The starting design is an antibody Fv that sits across a helix and the neighboring strands and loops of its target, a thioredoxin domain-containing protein from Sutterella. All structures and binding outcomes here come from prediction, and none has been measured.

Target sequence: MAEILNVDEKNYDEVVLKNEKPVILALGASWCGDCRRARPFYERMAQDYEGHLVFASADSDACPNLKKELGVQHIPTMVIFKNGKPLDGRLVEVKTPSELKAFIDAGLAA

Starting design: VH: QVQLVQSGAEVKKPGSSVKVSCKASGGTFSISIISWVRQAPGQGLEYLGWILPIFDWAKYNEKFKGRVTITADKSTSTAYMELSSLRSEDTAVYYCAREDGDYDTDEELYYWGQGTMVTVSS VL: DVVMTQSPLSLPVTLGQPASISCRSSQSLVDYGWLAYRYWFQQRPGQSPRRLIYKVSTLDSGVPDRFSGSGSGTDFTLKISRVEAEDVGVYYCMQTSPKSSTFGQGTKLEIK

This is the structural model for those sequences.
């Protein structure tokens, strides 16, 4: 099955910034209901886009410096990285699978 | 309010199949995970798998992969669990459960059906 | 696969006394971050299971405040500050993660 990589502040550089493939990183927390509802959507996209980009997740409470560096105010927030740099657009508090799919497609085309 | 109503008890012979239904009312069916759990007499709870109806996407406990099929009919808000090649140790109460609340209102509501007794006897 | 191990499996308790049930996962669920969740369920004799606790320590609606949950990493605890007659039943911990969803073996609570 498709894998979602766990990212923390120790491995962020290797998993996200130095990755040769595009990476989507989702910041969330287990207490977050919106994150919980988004989880199966994210898992499905990881399956559908296997081989096209790397899926990763980070716990926002465990990653305060990364959260600050990326300017994340609300969770879940998804950011796409290409060539070690975050793209400008963000997906904040995703509500539908269609929003997530459109965000990924746009990121891949950028 | 979410309610889950399951189909009635069944008596089956070894080697046959059973299909249990779980009709949901209230909430948003298509984006809610519906889980299936069983409990053999005097035993603990055992997770079988789940379905996310919007994608027709099911996942299974590896122990049952190949024998269990979980499906959903969005038009009737009904999930189904079918277990094939039945054995006597498949005798159990089968429950459906909903792990998600309303998309816009409630977080973390978790509802259980009344259970369906399946008896496998030769 | 993630194995959830409960202790004790049988818990006779005198009315009005505290009770504590522990649950340990075979793997740290921290590796899944916010993609993993934990629950506690109560099953009274002859009834369907009932969710008691979600988000590690959050009580479901209608659950008495004598119940509490705590824990992190691999270790999780359900406590009842004062056991009452209606608390008789079997208690299960459960985890969900992208890898699997699994229950503990159950803890049978009885009044003695």
């Amino acid at each position: 099955m498709a894998e979602i990589l766990n990212v923390d502040e120790k491995n962020y550089d290797e998993v996200v910034l130095k990755n040769e493939k595009p990476v989507i990183l989702a910041l969330g927390a287990s207490w977050c209901g919106d994150c919980r509802r988004a989880r199966p959507f994210y898992e499905r996209m990881a399956q559908d886009y296997e081989g096209h980009l790397v899926f990763a997740s980070a716990d926002s409470d465990a990653c305060p410096n990364l959260k600050k560096e990326l300017g994340v105010q609300h969770i879940p927030t998804m950011v796409i990285f290409k060539n070690g740099k975050p793209l400008d657009g963000r997906l904040v508090e995703v509500k539908t699978p269609s929003e997530l799919k459109a965000f990924i497609d746009a990121g891949l085309a950028a | 309010q979410v309610q889950l109503v399951q189909s009635g008890a069944e008596v089956k012979k070894p080697g046959s199949s059973v299909k249990v239904s779980c009709k949901a009312s209230g909430g948003t069916f298509s984006i809610s995970i519906i889980s299936w759990v069983r409990q053999a007499p005097g035993q603990g709870l055992e997770y079988l798998g789940w379905i996310l109806p919007i994608f027709d996407w099911a996942k299974y406990n590896e122990k049952f992969k190949g024998r269990v099929t979980i499906t959903a009919d969005k038009s009737t808000s009904t999930a189904y669990m079918e277990l094939s090649s039945l054995r006597s140790e498949d005798t159990a109460v089968y429950y459906c459960a909903r792990e998600d609340g309303d998309y816009d209102t409630d977080e973390e509501l978790y509802y259980w059906g009344q259970g369906t007794m399946v008896t496998v006897s030769s | 696969d993630v194995v959830m191990t409960q202790s004790p499996l049988s818990l006779p308790v005198t009315l009005g006394q505290p009770a504590s049930i522990s649950c340990r996962s075979s793997q740290s669920l921290v590796d899944y971050g916010w993609l993993a969740y934990r629950y506690w369920f109560q099953q009274r004799p002859g009834q369907s299971p009932r969710r008691l606790i979600y988000k590690v320590s959050t009580l479901d609606s209608g659950v008495p405040d004598r119940f509490s949950g705590s824990g992190s990493g691999t270790d999780f605890t359900l406590k009842i500050s004062r056991v009452e007659a209606e608390d008789v039943g079997v208690y299960y911990c459960m985890q969900t993660s992208p890898k699997s969803s699994t229950f503990g073996q159950g803890t049978k609570l009885e009044i003695k």

Binder residues are marked HC (heavy chain) or LC (light chain), and unmarked residues belong to the target. Numbering is sequential along each chain. The HC loops lie along the helix from Arg36 to Arg44 and reach Pro97. The LC loops meet Arg36, Arg39, the Ala26 to Trp31 stretch and the strand around Ser57. Each round is built on, and compared with, the current lead.

In round 1, HC Leu52His is disfavored by the calculation. The CDR-H2 leucine only grazes Pro40, and the histidine variant cannot be placed reliably. A polar ring may suit this nonpolar spot poorly.

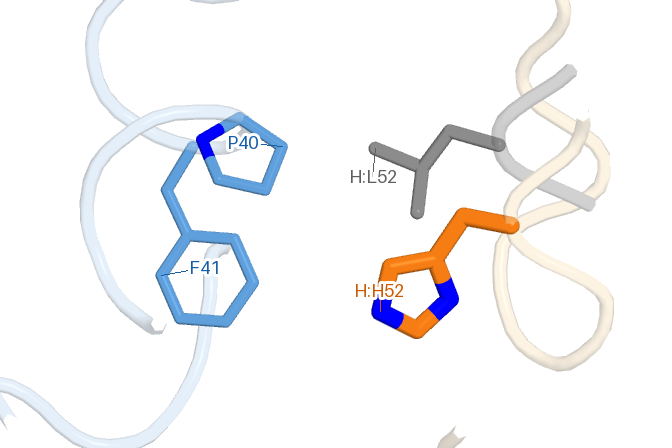
HC Leu52His near Pro40 and Phe41, with the old side chain gray, the new one orange and target residues blue. In every panel, a dashed line is a polar contact in that particular model; the text counts only contacts that most of the models share.

In round 2, LC Tyr37Glu improves predicted binding and becomes the current lead. The CDR-L1 tyrosine rests against Ser30, Arg36 and Arg39 and hydrogen-bonds to the Arg36 backbone. Glutamate instead forms a salt bridge with Arg36. LC Lys55 also gains contact with Arg36, while LC Thr96 loses its hydrogen bond to Arg39. On this arginine-rich surface, complementary charge appears to be worth more than aromatic packing.

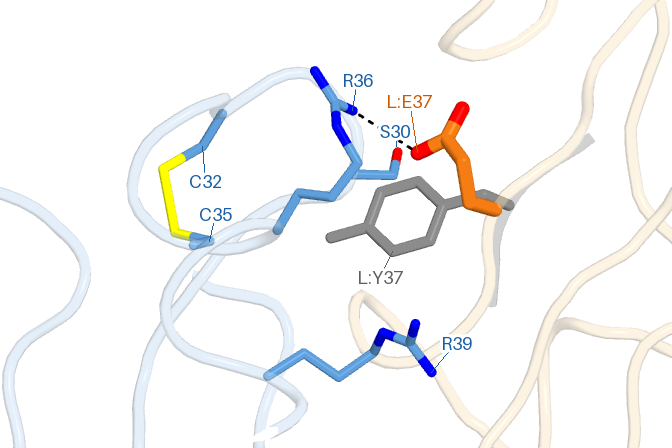
LC Tyr37Glu with Ser30, Arg36 and Arg39.

Round 3 tests HC Trp57Leu, and the predicted effect is strongly negative. The CDR-H2 tryptophan spans Glu43, Arg44 and Gln47, whereas the leucine variant has no dependable pose. The broad indole probably covers these long side chains in a way leucine cannot.

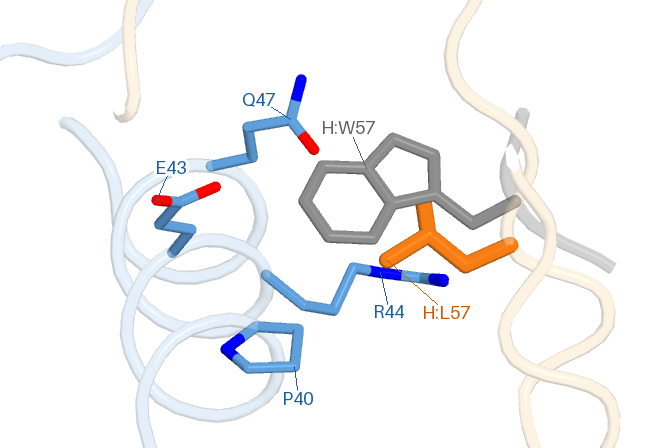
HC Trp57Leu with Glu43, Arg44 and Gln47.

In round 4, LC Asp31Tyr is predicted to be highly deleterious. This CDR-L1 aspartate makes only marginal contact with Asn6, yet the variant yields no reliable complex. The contacts do not explain so large an effect, although a change in loop shape is possible.

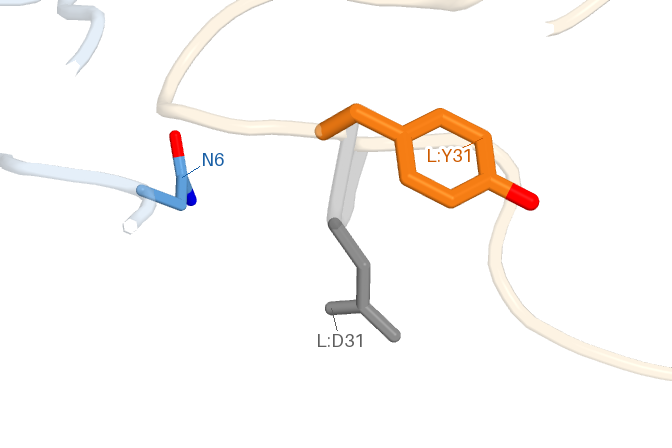
LC Asp31Tyr in an overlay beside Asn6.

Round 5 combines LC Trp34Ser/Glu37Asp, which the calculation strongly disfavors. In the current lead, LC Trp34 of CDR-L1 nestles against Ala26 through Ala29, Cys35 and Ser57 and hydrogen-bonds to the Ala58 backbone, while LC Glu37 pairs with Arg36. The variant's placement is uncertain. Serine would leave the tryptophan's site largely empty and aspartate shortens the acid's reach, but their effects cannot be separated.

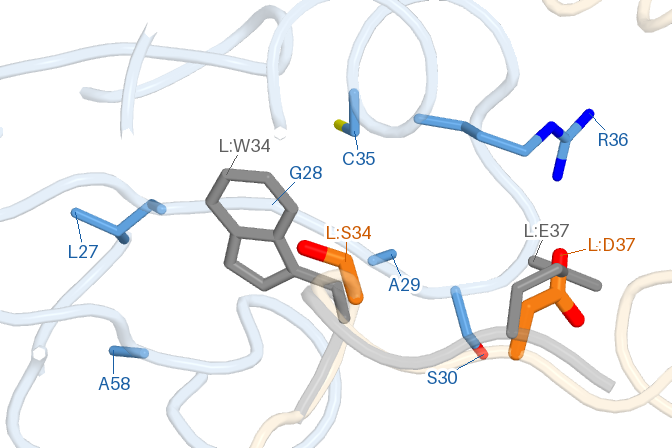
LC Trp34Ser/Glu37Asp in an overlay with Leu27 through Ser30, Cys35, Arg36 and Ala58.

In round 6, HC Ile33Met/Trp57Glu reduces predicted binding. In CDR-H1, isoleucine touches Pro40 but methionine finds no consistent partner, and HC Trp50 now contacts that proline. The glutamate only brushes Arg44 and Gln47. Lost tryptophan packing is a plausible cause, though the methionine may contribute.

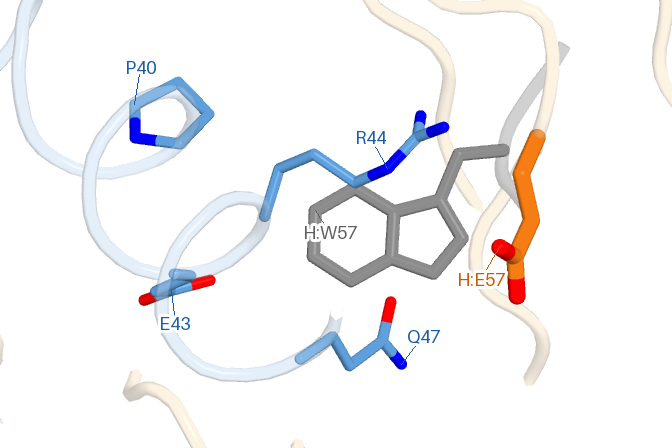
HC Trp57Glu with Pro40, Glu43, Arg44 and Gln47.

Round 7 pairs LC Tyr32Phe/Lys55Arg, which is favored by the calculation, and both replacements are carried forward. Either CDR-L1 ring only skims Ser57. In CDR-L2, arginine keeps the lysine's packing and backbone hydrogen bond with Trp31 but no longer lies against Ser30 or the like-charged Arg36. Elsewhere, HC Asp106 comes close to Asp34, another acid. Reduced repulsion at Arg36 may help, but neither replacement is tested alone.

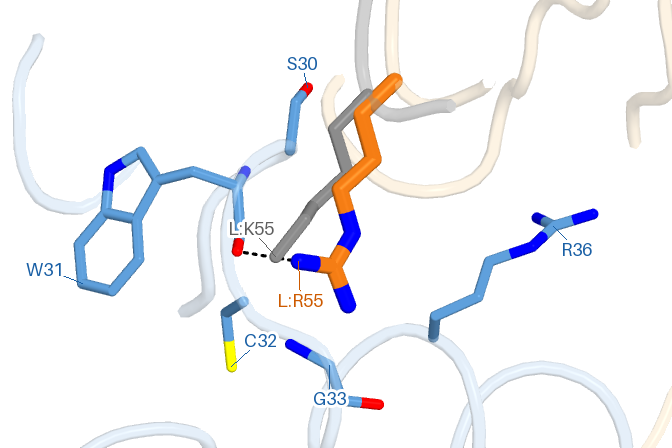
LC Lys55Arg with Ser30, Trp31 and Arg36.

For LC Val30Leu/Leu35Arg in round 8, predicted binding is sharply reduced. Within CDR-L1, the backbone hydrogen bond from LC Val30 to Asn6 gives way to a glancing contact. The arginine retains the packing of LC Leu35 against Ile4 and Arg39 and adds hydrogen bonds to Ile4, Arg39 and Ser57, while LC Trp34 loses contact with Leu27. These losses, or a positive charge beside Arg39, may outweigh the new bonds.

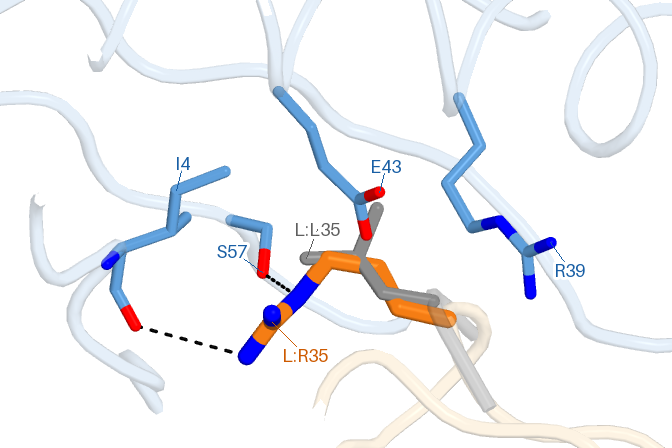
LC Leu35Arg with Ile4, Arg39, Glu43 and Ser57.

In round 9, LC Asp31Ser/Leu35Asp has a strongly negative predicted effect. It removes the aspartate near Asn6 and the leucine lying against Ile4 and Arg39, and no well-defined pose results. Together with round 8, this suggests that LC position 35 prefers a hydrophobic side chain to either charge, although both rounds include a second replacement.

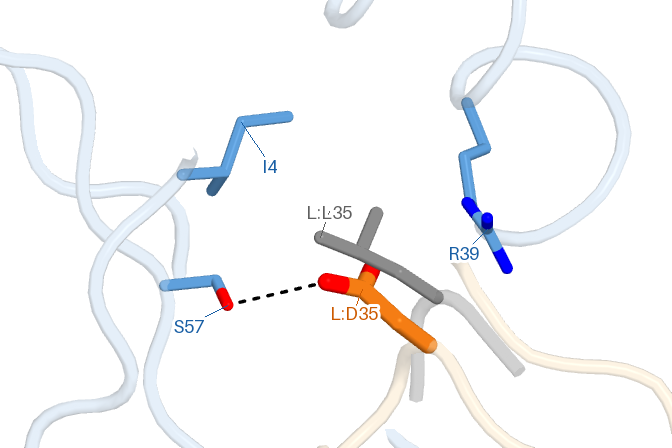
LC Leu35Asp with Ile4, Arg39 and Ser57.

Round 10 tests HC Leu52Ile, which is predicted to be deleterious. Leucine contacts Phe41 in the current lead, whereas isoleucine meets Pro40 and HC Phe55 picks up Phe41. Size and hydrophobicity are conserved, so the position of the side-chain branch probably matters.

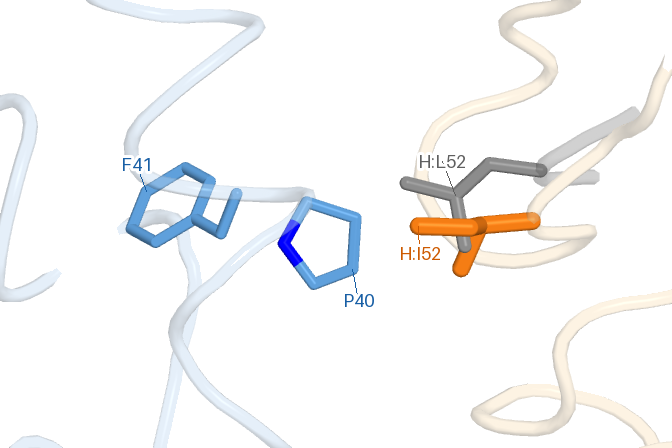
HC Leu52Ile with Pro40 and Phe41.

In round 11, HC Phe55Ile is predicted to be beneficial and joins the current lead. This CDR-H2 position keeps Pro97 and exchanges Arg44 for Phe41, plausibly a better partner for an aliphatic side chain. Around it, HC Lys59 gains a salt bridge with Glu43, HC Trp50 meets Pro40 and HC Tyr103 reaches Gly33. In exchange, HC Ile31 leaves Phe41, HC Ile54 leaves Pro97 and HC Glu99 loses a salt bridge with Arg36. The benefit may reflect this wider resettling.

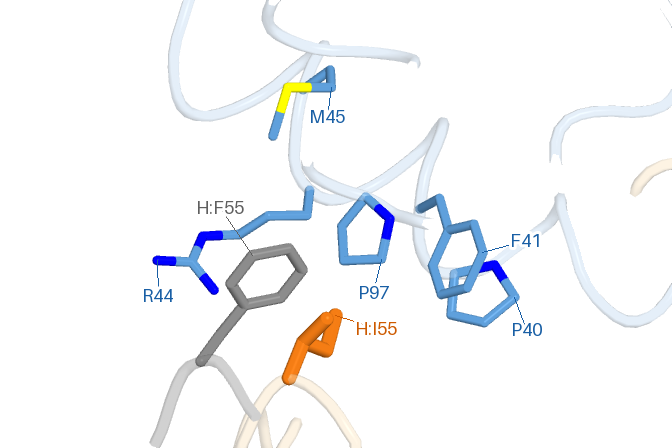
HC Phe55Ile with Phe41, Arg44 and Pro97.

Round 12 introduces LC Phe32Thr/Trp34Arg, and the calculation strongly disfavors it. The phenylalanine's light contacts with Asn6 and Ser57 disappear, as do the tryptophan's extensive packing and its hydrogen bonds to the Ala26 and Ala58 backbones. The Fv adopts another pose, with the arginine against Tyr49 and the threonine just reaching target His52. A flexible, charged side chain probably cannot stand in for the indole, though the threonine may share responsibility.

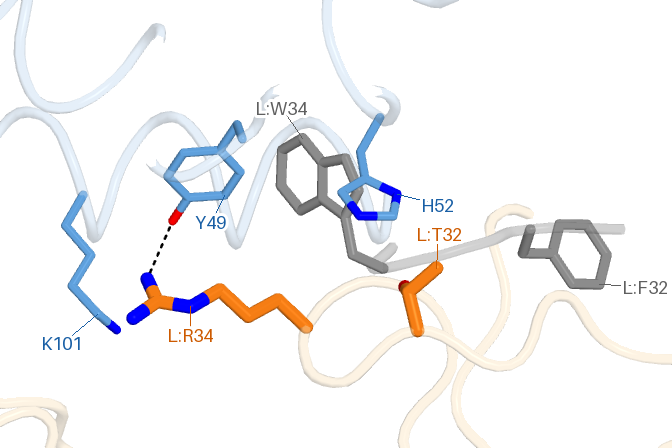
LC Phe32Thr/Trp34Arg in an overlay with target Tyr49, His52 and Lys101.

In round 13, HC Trp57Gln greatly reduces predicted binding. Glutamine contacts and hydrogen-bonds to Arg44 but gives up Glu43 and Gln47. Other contacts shift both ways: HC Ile54 regains Pro97, for example, while LC Trp34 loses Arg39. In line with rounds 3 and 6, a smaller side chain seems unable to match the tryptophan's coverage, even with an added hydrogen bond.

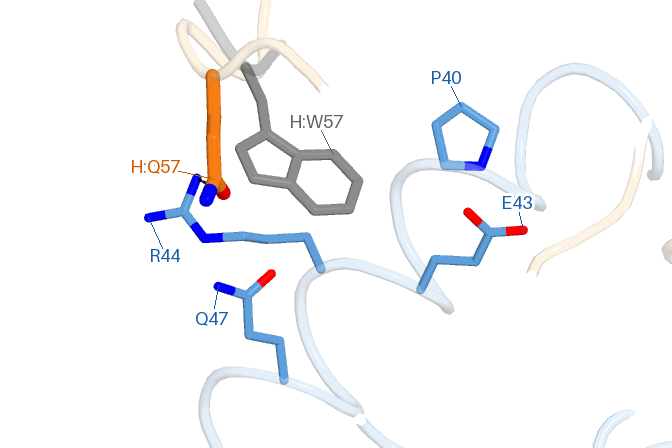
HC Trp57Gln with Glu43, Arg44 and Gln47.

For HC Ile54Met/LC Trp34Gln in round 14, the predicted effect is strongly negative. The Fv docks differently, and HC position 54 in CDR-H2 moves from the edge of Phe41 to target Leu91 and Glu99. The glutamine holds no stable contact in place of the tryptophan's many. Every variant lacking LC Trp34 fares much worse, which suggests an anchoring role, although none isolates it.

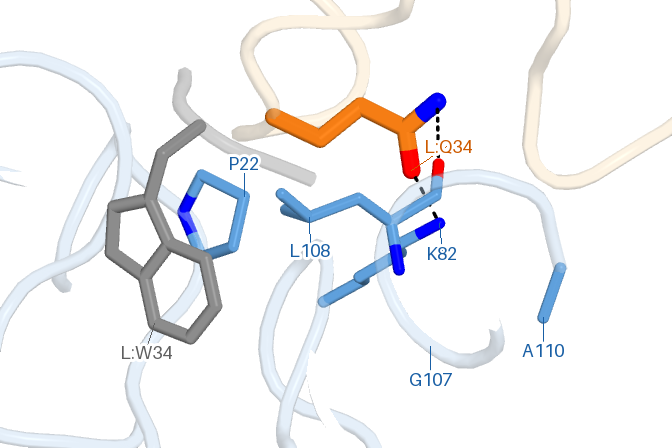
LC Trp34Gln in an overlay with Pro22, Lys82 and Leu108.

In round 15, HC Tyr103Lys leaves predicted binding essentially unchanged, and the current lead keeps its tyrosine. The CDR-H3 ring lies against Gly33 and Arg37, whereas lysine scarcely reaches Arg37. The LC Ala36 backbone gains a hydrogen bond to Arg39. Either the ring contributes little or the new bond offsets its loss.

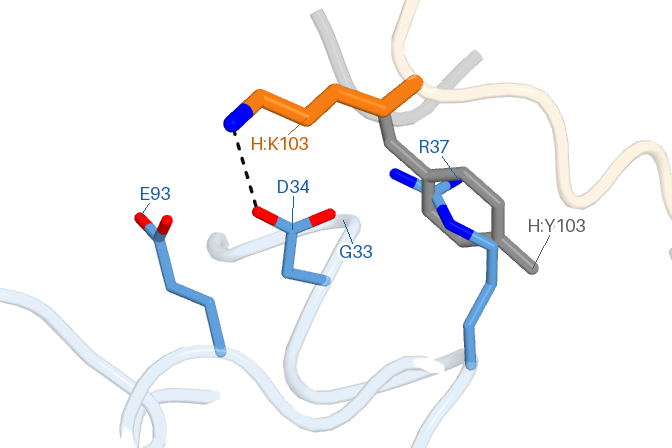
HC Tyr103Lys with Gly33, Asp34, Arg37 and Glu93.

The best design overall is that of round 11, carrying HC Phe55Ile and LC Tyr32Phe/Tyr37Glu/Lys55Arg. Its predicted binding is much improved over the start, and its interface is modelled with confidence.

Final design: VH: QVQLVQSGAEVKKPGSSVKVSCKASGGTFSISIISWVRQAPGQGLEYLGWILPIIDWAKYNEKFKGRVTITADKSTSTAYMELSSLRSEDTAVYYCAREDGDYDTDEELYYWGQGTMVTVSS VL: DVVMTQSPLSLPVTLGQPASISCRSSQSLVDFGWLAERYWFQQRPGQSPRRLIYRVSTLDSGVPDRFSGSGSGTDFTLKISRVEAEDVGVYYCMQTSPKSSTFGQGTKLEIK

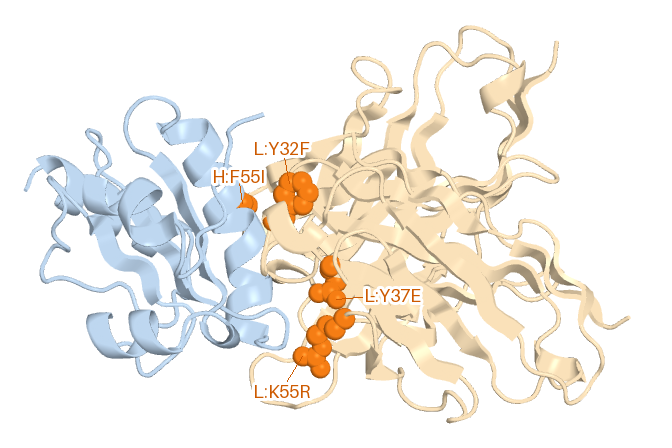
The final complex, with the target pale blue, the binder pale orange and side chains that differ from the start as orange spheres.

Against this target, the predictions favor an interface built on two tryptophans. LC Trp34 fills the site lined by Ala26 through Ala29, Cys35 and Ser57, and HC Trp57 covers Glu43, Arg44 and Gln47. Acidic side chains suit the arginines of the helix: in the final model, HC Glu108 pairs with Arg36 and LC Glu37 has switched to Arg39. Further along, HC Lys59 complements Glu43. The nonpolar patch of Pro40, Phe41 and Pro97 favors aliphatic residues of particular shape, namely HC Leu52 and HC Ile55.

Less directly, the paired replacements support leucine at LC position 35 and the combination of LC Phe32 with LC Arg55, which holds Trp31 but is again near Arg36 in the final model. HC position 103 tolerates lysine. The predictions argue against shrinking either tryptophan, placing a charge at LC position 35, putting histidine or isoleucine at HC position 52, and replacing LC Asp31 merely because it makes little contact.